Client: The target is SH3 domain-binding glutamic acid-rich-like protein, and the site is a surface of helices and neighbouring loops. The binder is an antibody Fv, numbered sequentially along each chain.

Target: MVIRVFIASSSGFVAIKKKQQDVVRFLEANKIEFEEVDITMSEEQRQWMYKNVPPEKKPAQGNPLPPQIFNGDRYCGDYDSFFESKESNTVFSFLGLKPRLTSKVGKSYLILV

Starting design: VH: EVQLVESGGGLVQPGRSLRLSCTASGFTFSKKNMDWVRQAPGKGLEWVAEIEGLTVVIHTEYAESVKGRFTISRDDSKSIVYLQMNSLRTEDTALYYCTRLIVEFEDGLIFAYMDVWGKGTTVTVSS VL: DIQMTQSPSSVSASVGDRVTITCRASQSISIGLNWYQQKPGKAPKLLIYKADSLQSGVPSRFSGSGSGTDFTLTISSLQPEDFASYFCQQGVKSPFTFGGGTKVEME

Folding the sequences together gives this model.
Amino acid sequence: MVIRVFIASSSGFVAIKKKQQDVVRFLEANKIEFEEVDITMSEEQRQWMYKNVPPEKKPAQGNPLPPQIFNGDRYCGDYDSFFESKESNTVFSFLGLKPRLTSKVGKSYLILV
Amino acid sequence: EVQLVESGGGLVQPGRSLRLSCTASGFTFSKKNMDWVRQAPGKGLEWVAEIEGLTVVIHTEYAESVKGRFTISRDDSKSIVYLQMNSLRTEDTALYYCTRLIVEFEDGLIFAYMDVWGKGTTVTVSS
Amino acid sequence: DIQMTQSPSSVSASVGDRVTITCRASQSISIGLNWYQQKPGKAPKLLIYKADSLQSGVPSRFSGSGSGTDFTLTISSLQPEDFASYFCQQGVKSPFTFGGGTKVEME
């Protein structure tokens, strides 16, 4: 399964841009395979995201703000829950990935830290 | 009822400092972005600064004219937004409003608007 | 920065008149245009957000239209309480810039 990060590329809000970048940069630095899904450019992907964020995570007004993180079709969370998972060293669990301790030499960057 | 009440304005000389406060009531303060907007005497409105609602990493933004001199902050336990104004200039003379910023995501775009305003507090900077 | 050009700077009108105020953005803001009313000695009050959405409690004689760069606020039949200043604002990109304002005053 591929981690999917839903982003809005045309956002004029610096805070949202930074949150999207923080997620992407973390995944890149830890060499976790993912794809960016730009919901500014695709109404289909935008509607999919709205439908697939759990009801209890939807705002009372408007739609869920990017970034939103999925593993395939399974919802992982928003920026706040992603950040909390980093602080508690539970990022692999948050992403629905198994920790890989296959080699202490070649794959240590796949372990949280 | 939703209220924003500003305080801390006054008359100061150029180069001095003031701290403005904005006390919020009647809503869940910690979840809301808060902004400062000023209005020079007889002039229009100028956005000054913004602070994000509660998040693990709080972002702030400033107008270019105040960047480096002004600092916005918040104390969510007291429902207060602050504006620390250093190195004040005569052109900072204005009525300063505290505002609540609503941010909506719709049709793949983000829209913001100021749905609640305080009465303002006056800052006069003159020698 | 997105510049907001508002016109006219003032208008003299009578109760019952239709009043139209325009606002132009220096680049497209989609529907991200807000309108505020400010009475003398009072704080601004949100009238319209996202170009044409009326804020709760705003009379239906106020309407907004436009998208992209050109926007209009219309008061269909001016009432005594509508003599005030009006400001447009873009809400899509910081700094959230305001138009220069339009003063609507009694003829």

Consultant: The structures are predictions, and every binding outcome is computed from them rather than measured. I call antibody residues heavy or light; those without a chain name belong to the target.

Client: What does heavy V103Y do in CDR-H3?

Consultant: The starting design, our baseline, has no reliable placement on the target, so the valine's contacts are unknown. Predicted binding is about the same with tyrosine. The placement stays uncertain, and valine remains.

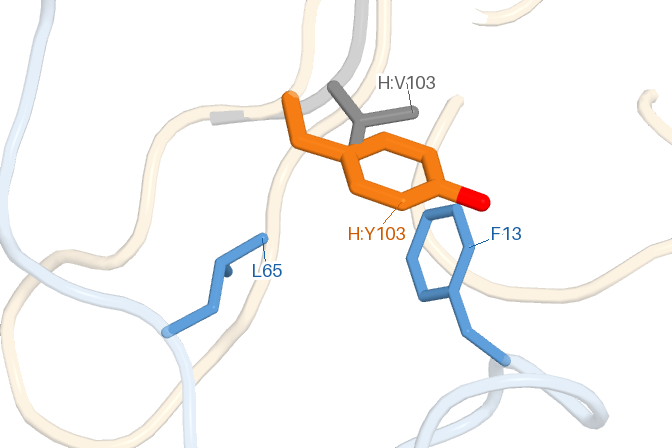
Heavy V103Y is shown with target F13 and L65, the old side chain in gray, the new one in orange and target residues in blue. Dashes in these pictures mark polar contacts in a single prediction; only those that persist from model to model count as bonds in the text.

Client: And light V92T, in CDR-L3?

Consultant: This valine's partners are also unknown. The predicted effect is neutral. Threonine offers a hydroxyl in a similar shape, but no dependable complex emerges, and the baseline stands.

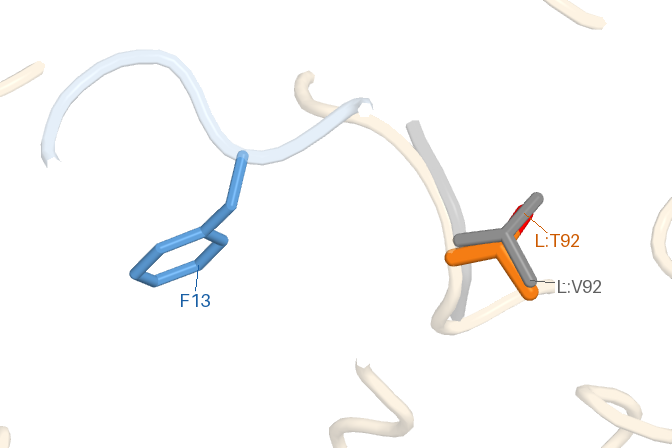
Light V92T is shown with target F13.

Client: How about heavy D107E, in CDR-H3?

Consultant: No contacts can be assigned to the aspartate. Lengthening it while keeping the charge leaves predicted binding essentially unchanged and the pose unresolved, so aspartate stays.

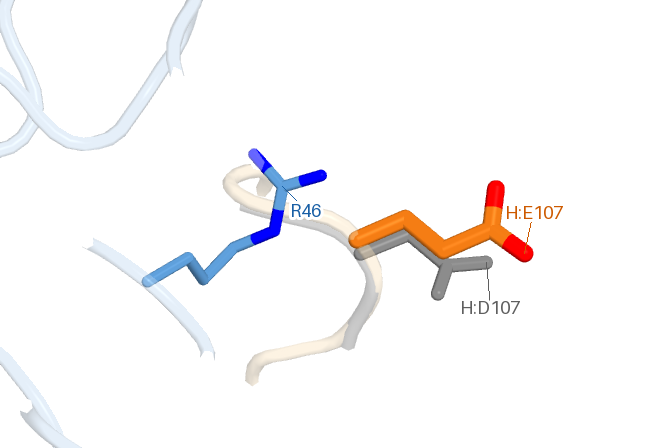
Heavy D107E appears with target R46.

Client: What happens with heavy F105W in the same loop?

Consultant: The phenylalanine has no trustworthy contacts either. With tryptophan, the design is predicted to bind worse and is set aside. The larger ring may be harder to accommodate, but there is no reliable pose to confirm that.

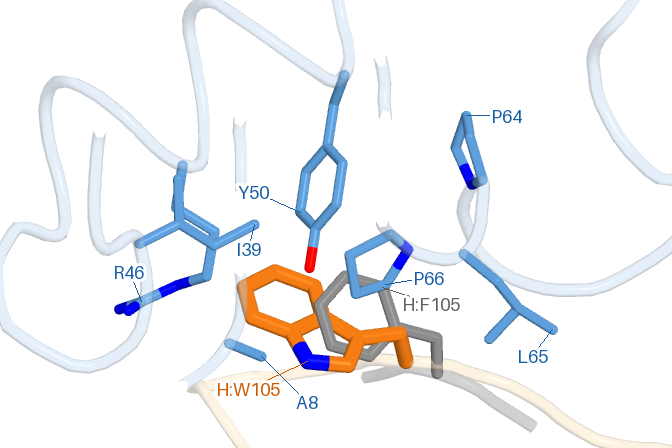
Heavy F105W is drawn with target residues including I39, Y50 and L65.

Client: And heavy F105L?

Consultant: It replaces the same unplaced phenylalanine. The predicted effect is positive, and this becomes the baseline. The complex now has a credible pose, with leucine against I39, Y50 and N63 and a backbone hydrogen bond to N63. Since leucine outranks phenylalanine, which outranks tryptophan, I infer that this patch suits a hydrophobic side chain of moderate size.

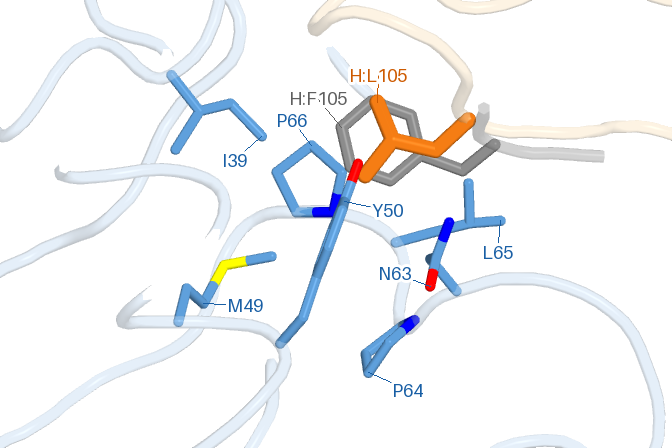
Heavy F105L is drawn with target residues including I39, Y50 and N63.

Client: What about heavy V56L, in CDR-H2?

Consultant: Valine rests against Y79, D80, F83 and E84 on a target helix, with a backbone hydrogen bond to D80. Leucine is predicted to bind more weakly, so valine stays. The Y79 contact and hydrogen bond disappear, suggesting that the longer side chain seats less well against the helix.

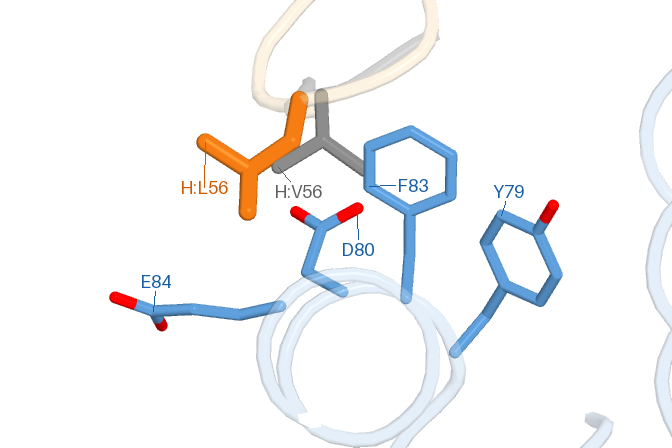
Heavy V56L appears with target Y79, D80, F83 and E84.

Client: How does heavy I110A fare in CDR-H3?

Consultant: Isoleucine touches F13, I16 and P66, a hydrophobic cluster. The predicted effect is strongly negative, and the baseline holds. The design loses its reliable placement, probably because alanine's single methyl leaves too much of that space empty.

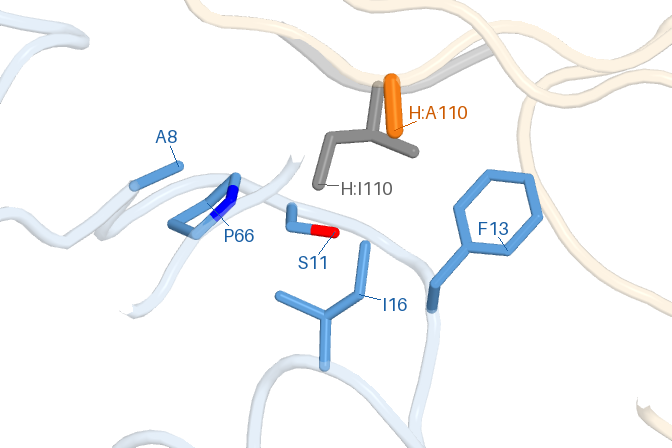
Heavy I110A is shown with target residues including F13, I16 and P66.

Client: What does heavy T55N do in CDR-H2?

Consultant: Threonine hydrogen-bonds to D80. The asparagine design is predicted to bind worse and is dropped. Asparagine only grazes D80, and heavy V56 loses both its packing and its backbone hydrogen bond there. Heavy E104 and heavy Y113 gain hydrogen bonds to Q61, which apparently do not make up for the looser hold on D80.

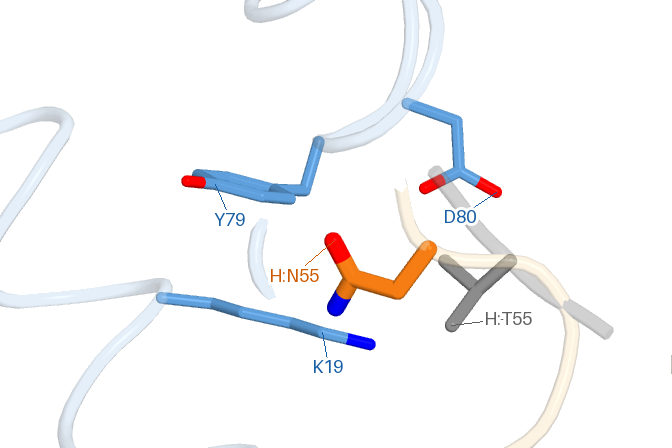
Heavy T55N appears with target K19, Y79 and D80.

Client: And heavy I110W?

Consultant: This again replaces the isoleucine lying against F13, I16 and P66. The design is predicted to bind far more weakly, with no dependable pose, so isoleucine stays. With both alanine and tryptophan unfavorable, the cluster seems to need a particular size and shape as well as hydrophobicity.

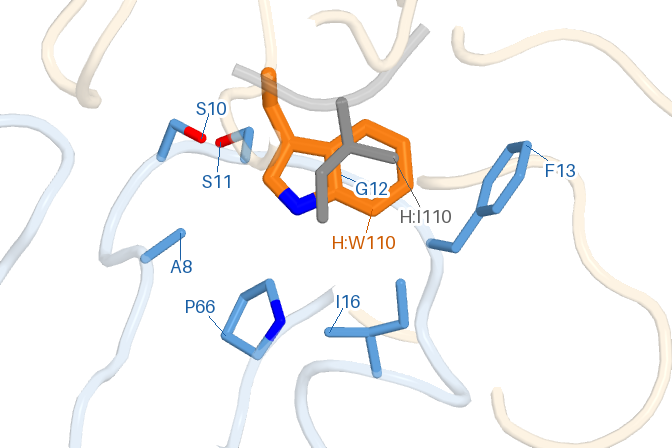
Heavy I110W is drawn with target residues including F13, I16 and P66.

Client: What comes of heavy G108I, in CDR-H3?

Consultant: Glycine makes a backbone hydrogen bond to T40. The predicted effect is neutral, leaving the baseline in place. Isoleucine contacts T40 and R46, while heavy I102 reaches Q61 and heavy E104 reaches Q61 and G62. However, the T40 bond, the heavy V56 bond to D80 and the light K93 contact with G12 are lost, so gains and losses may cancel.

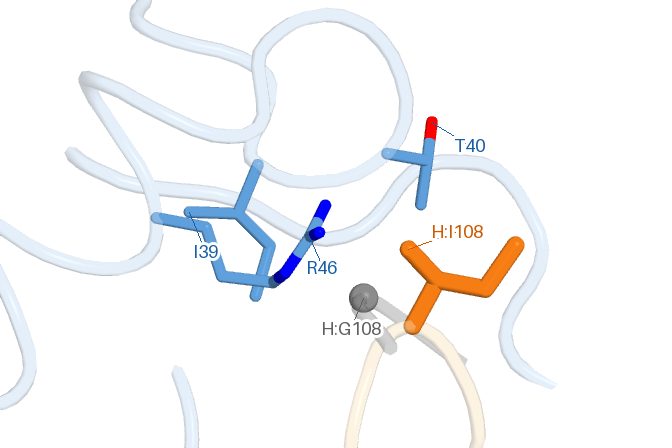
Heavy G108I is shown with target I39, T40 and R46.

Client: How about heavy T55S?

Consultant: The baseline threonine has its hydrogen bond to D80. Serine is predicted to bind about equally well and is not adopted. It bonds to both D80 and K19. Taken with the asparagine result, this suggests that a short hydroxyl side chain matters more than threonine's methyl.

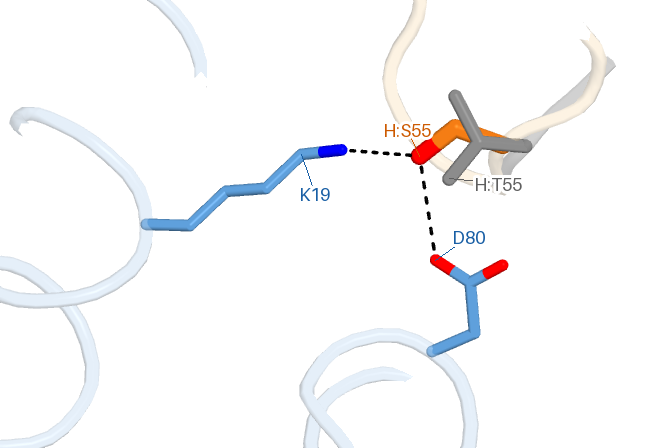
Heavy T55S appears with target K19 and D80.

Client: And heavy F111L, in CDR-H3?

Consultant: Phenylalanine only brushes F13. Predicted binding holds level, and the baseline is unchanged. Leucine is just as peripheral, which may explain the tolerance. Elsewhere, heavy E104 and heavy Y113 gain hydrogen bonds to Q61, while heavy V56 loses its bond to D80.

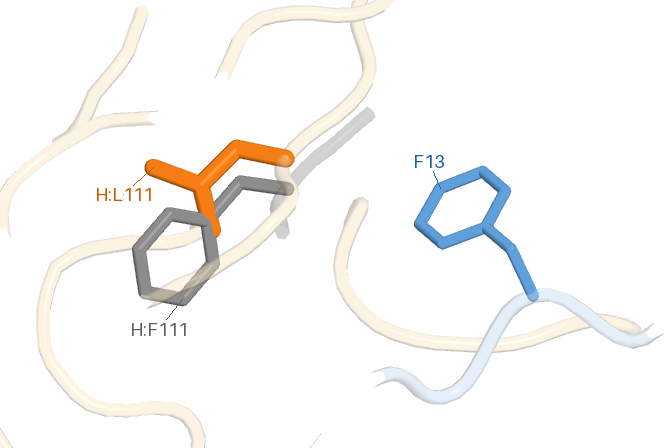
Heavy F111L is drawn with target F13.

Client: What happens with heavy E52Y, in CDR-H2?

Consultant: Glutamate forms a salt bridge with K19. With tyrosine, the design is predicted to bind far worse and can no longer be placed with confidence. Losing the charge pair is a likely cause, though the ring's bulk could contribute. Glutamate stays.

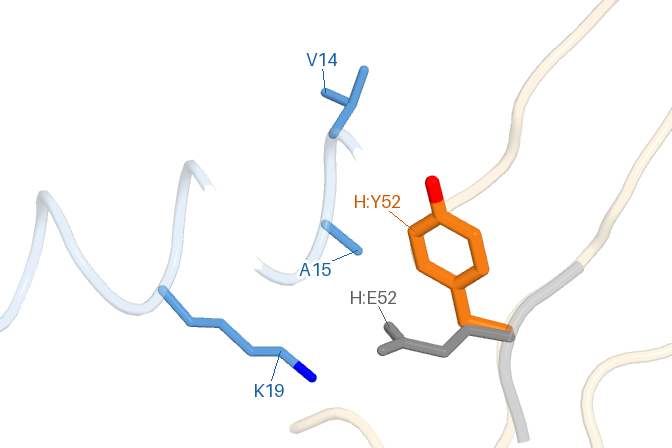
Heavy E52Y is laid onto the earlier design's pose, with target V14, A15 and K19.

Client: What about heavy G108A?

Consultant: The baseline still has glycine, with its backbone bond to T40. Alanine is predicted to bind more tightly and is carried forward. It touches T40 and R46, and the backbone now bonds to Y50. Heavy I102 and heavy E104 gain the same contacts as in the isoleucine design, while heavy V56 leaves E84 and heavy I110 leaves P66. A methyl may supply useful packing without the adjustments that isoleucine's bulk demands.

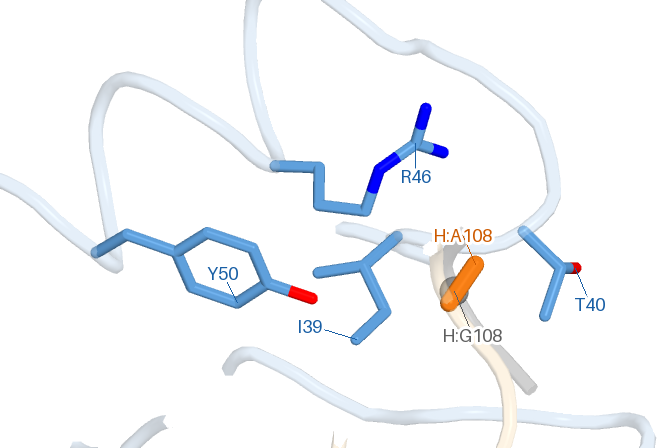
Heavy G108A is shown with target I39, T40, R46 and Y50.

Client: How does heavy E104R fare in CDR-H3?

Consultant: Glutamate now lies against Q61 and G62 in a target loop. The predicted effect is strongly positive, making this the baseline. Arginine touches only Q61. Heavy V56 regains E84, heavy I110 regains P66 and heavy H59 meets K18. Meanwhile, heavy T55 loses a hydrogen bond to K19, heavy I102 leaves Q61 and heavy A108 leaves T40. These exchanges do not clearly explain so large a gain; the charge reversal may help the loop settle.

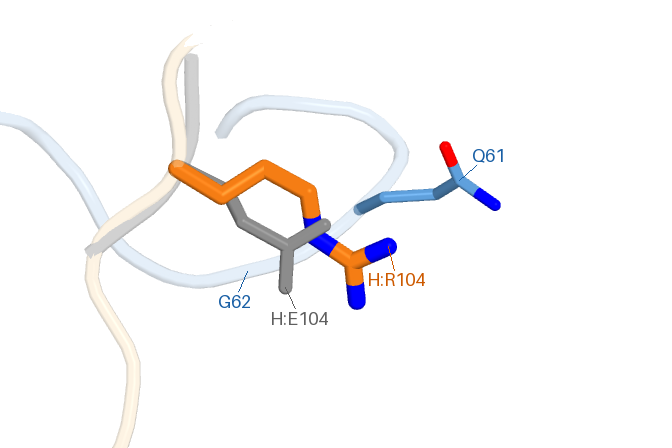
Heavy E104R appears with target Q61 and G62.

Client: And heavy L105D?

Consultant: Leucine sits against I39, Y50, N63 and L65, with backbone hydrogen bonding to N63. Aspartate is predicted to bind much more weakly, so leucine remains. The backbone bonding and the Y50 and N63 contacts persist, aspartate adds a hydrogen bond to Y50, and heavy R104 adds one to Q61. But the I39 and L65 contacts vanish. Extra hydrogen bonds probably cannot repay lost packing and the cost of putting a charge in a hydrophobic patch.

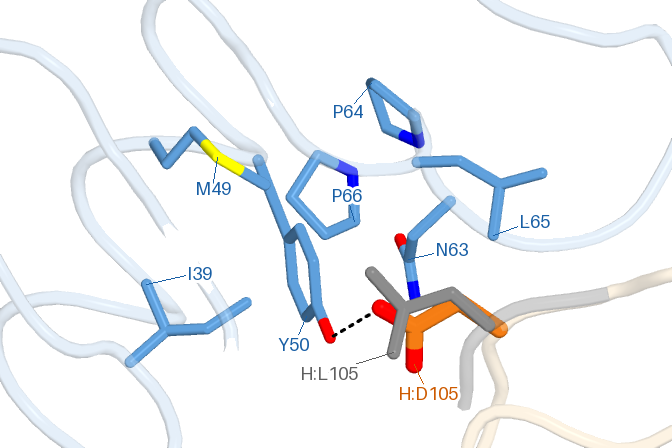
Heavy L105D is drawn with target residues including I39, Y50, N63 and L65.

Client: What does heavy V103F do?

Consultant: In this baseline, valine contacts F13 and L65. The predicted effect is large and negative, so valine is kept. Phenylalanine retains F13 but loses L65, and heavy R104 gains a hydrogen bond to Q61. The ring probably fits poorly where valine spans both residues. The neutral result for tyrosine comes from a design with no settled interface to disrupt.

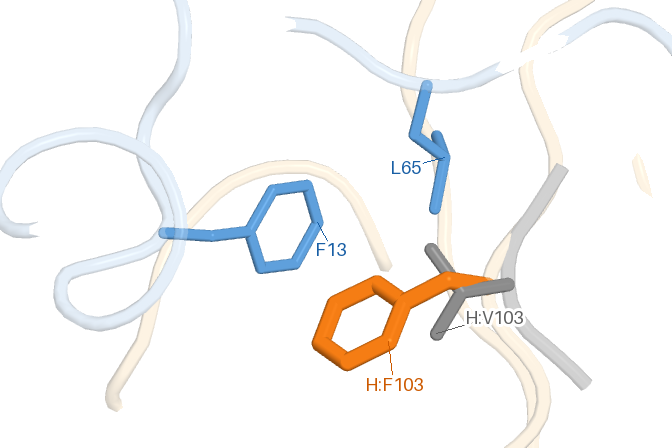
Heavy V103F is shown with target F13 and L65.

Client: Which design ranks highest overall?

Consultant: The one carrying heavy E104R/F105L/G108A. It is predicted to bind far better than the start, with a confidently modelled interface.

Final design: VH: EVQLVESGGGLVQPGRSLRLSCTASGFTFSKKNMDWVRQAPGKGLEWVAEIEGLTVVIHTEYAESVKGRFTISRDDSKSIVYLQMNSLRTEDTALYYCTRLIVRLEDALIFAYMDVWGKGTTVTVSS VL: DIQMTQSPSSVSASVGDRVTITCRASQSISIGLNWYQQKPGKAPKLLIYKADSLQSGVPSRFSGSGSGTDFTLTISSLQPEDFASYFCQQGVKSPFTFGGGTKVEME

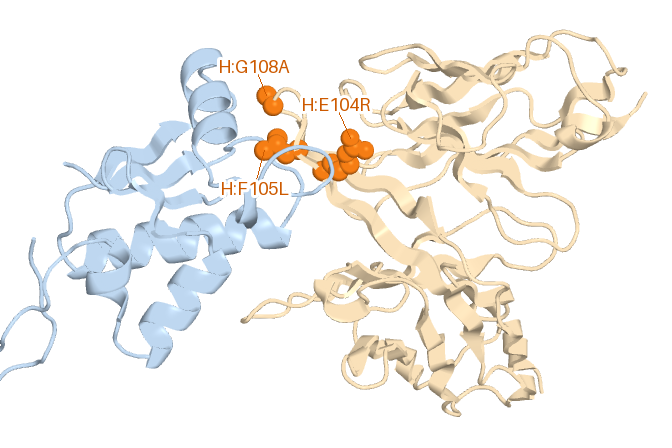
The whole final complex is shown with the target in pale blue, the binder in pale orange and heavy E104R/F105L/G108A as orange spheres.

Client: What does this target want from a binder?

Consultant: The predictions favor closely fitted aliphatic side chains in CDR-H3: heavy L105 against I39, Y50 and L65, with its backbone bonded to N63; heavy I110 against F13, I16, L65 and P66; and heavy V103 across F13 and L65. They also favor small heavy A108 beside R46, and arginine over glutamate at heavy 104, for less clear reasons.

In CDR-H2, they favor acidic heavy E52 opposite K19, a short hydroxyl side chain at heavy 55 for D80, and compact heavy V56 on the helix. Light K93 and light F96 touch G12 and F13 respectively, though no substitution tests them.

They weigh against aromatic rings at heavy 52, 103, 105 and 110, aspartate at heavy 105, alanine at heavy 110, asparagine at heavy 55 and leucine at heavy 56. On this surface, matching shape and chemistry appears to count for more than adding bulk or hydrogen bonds.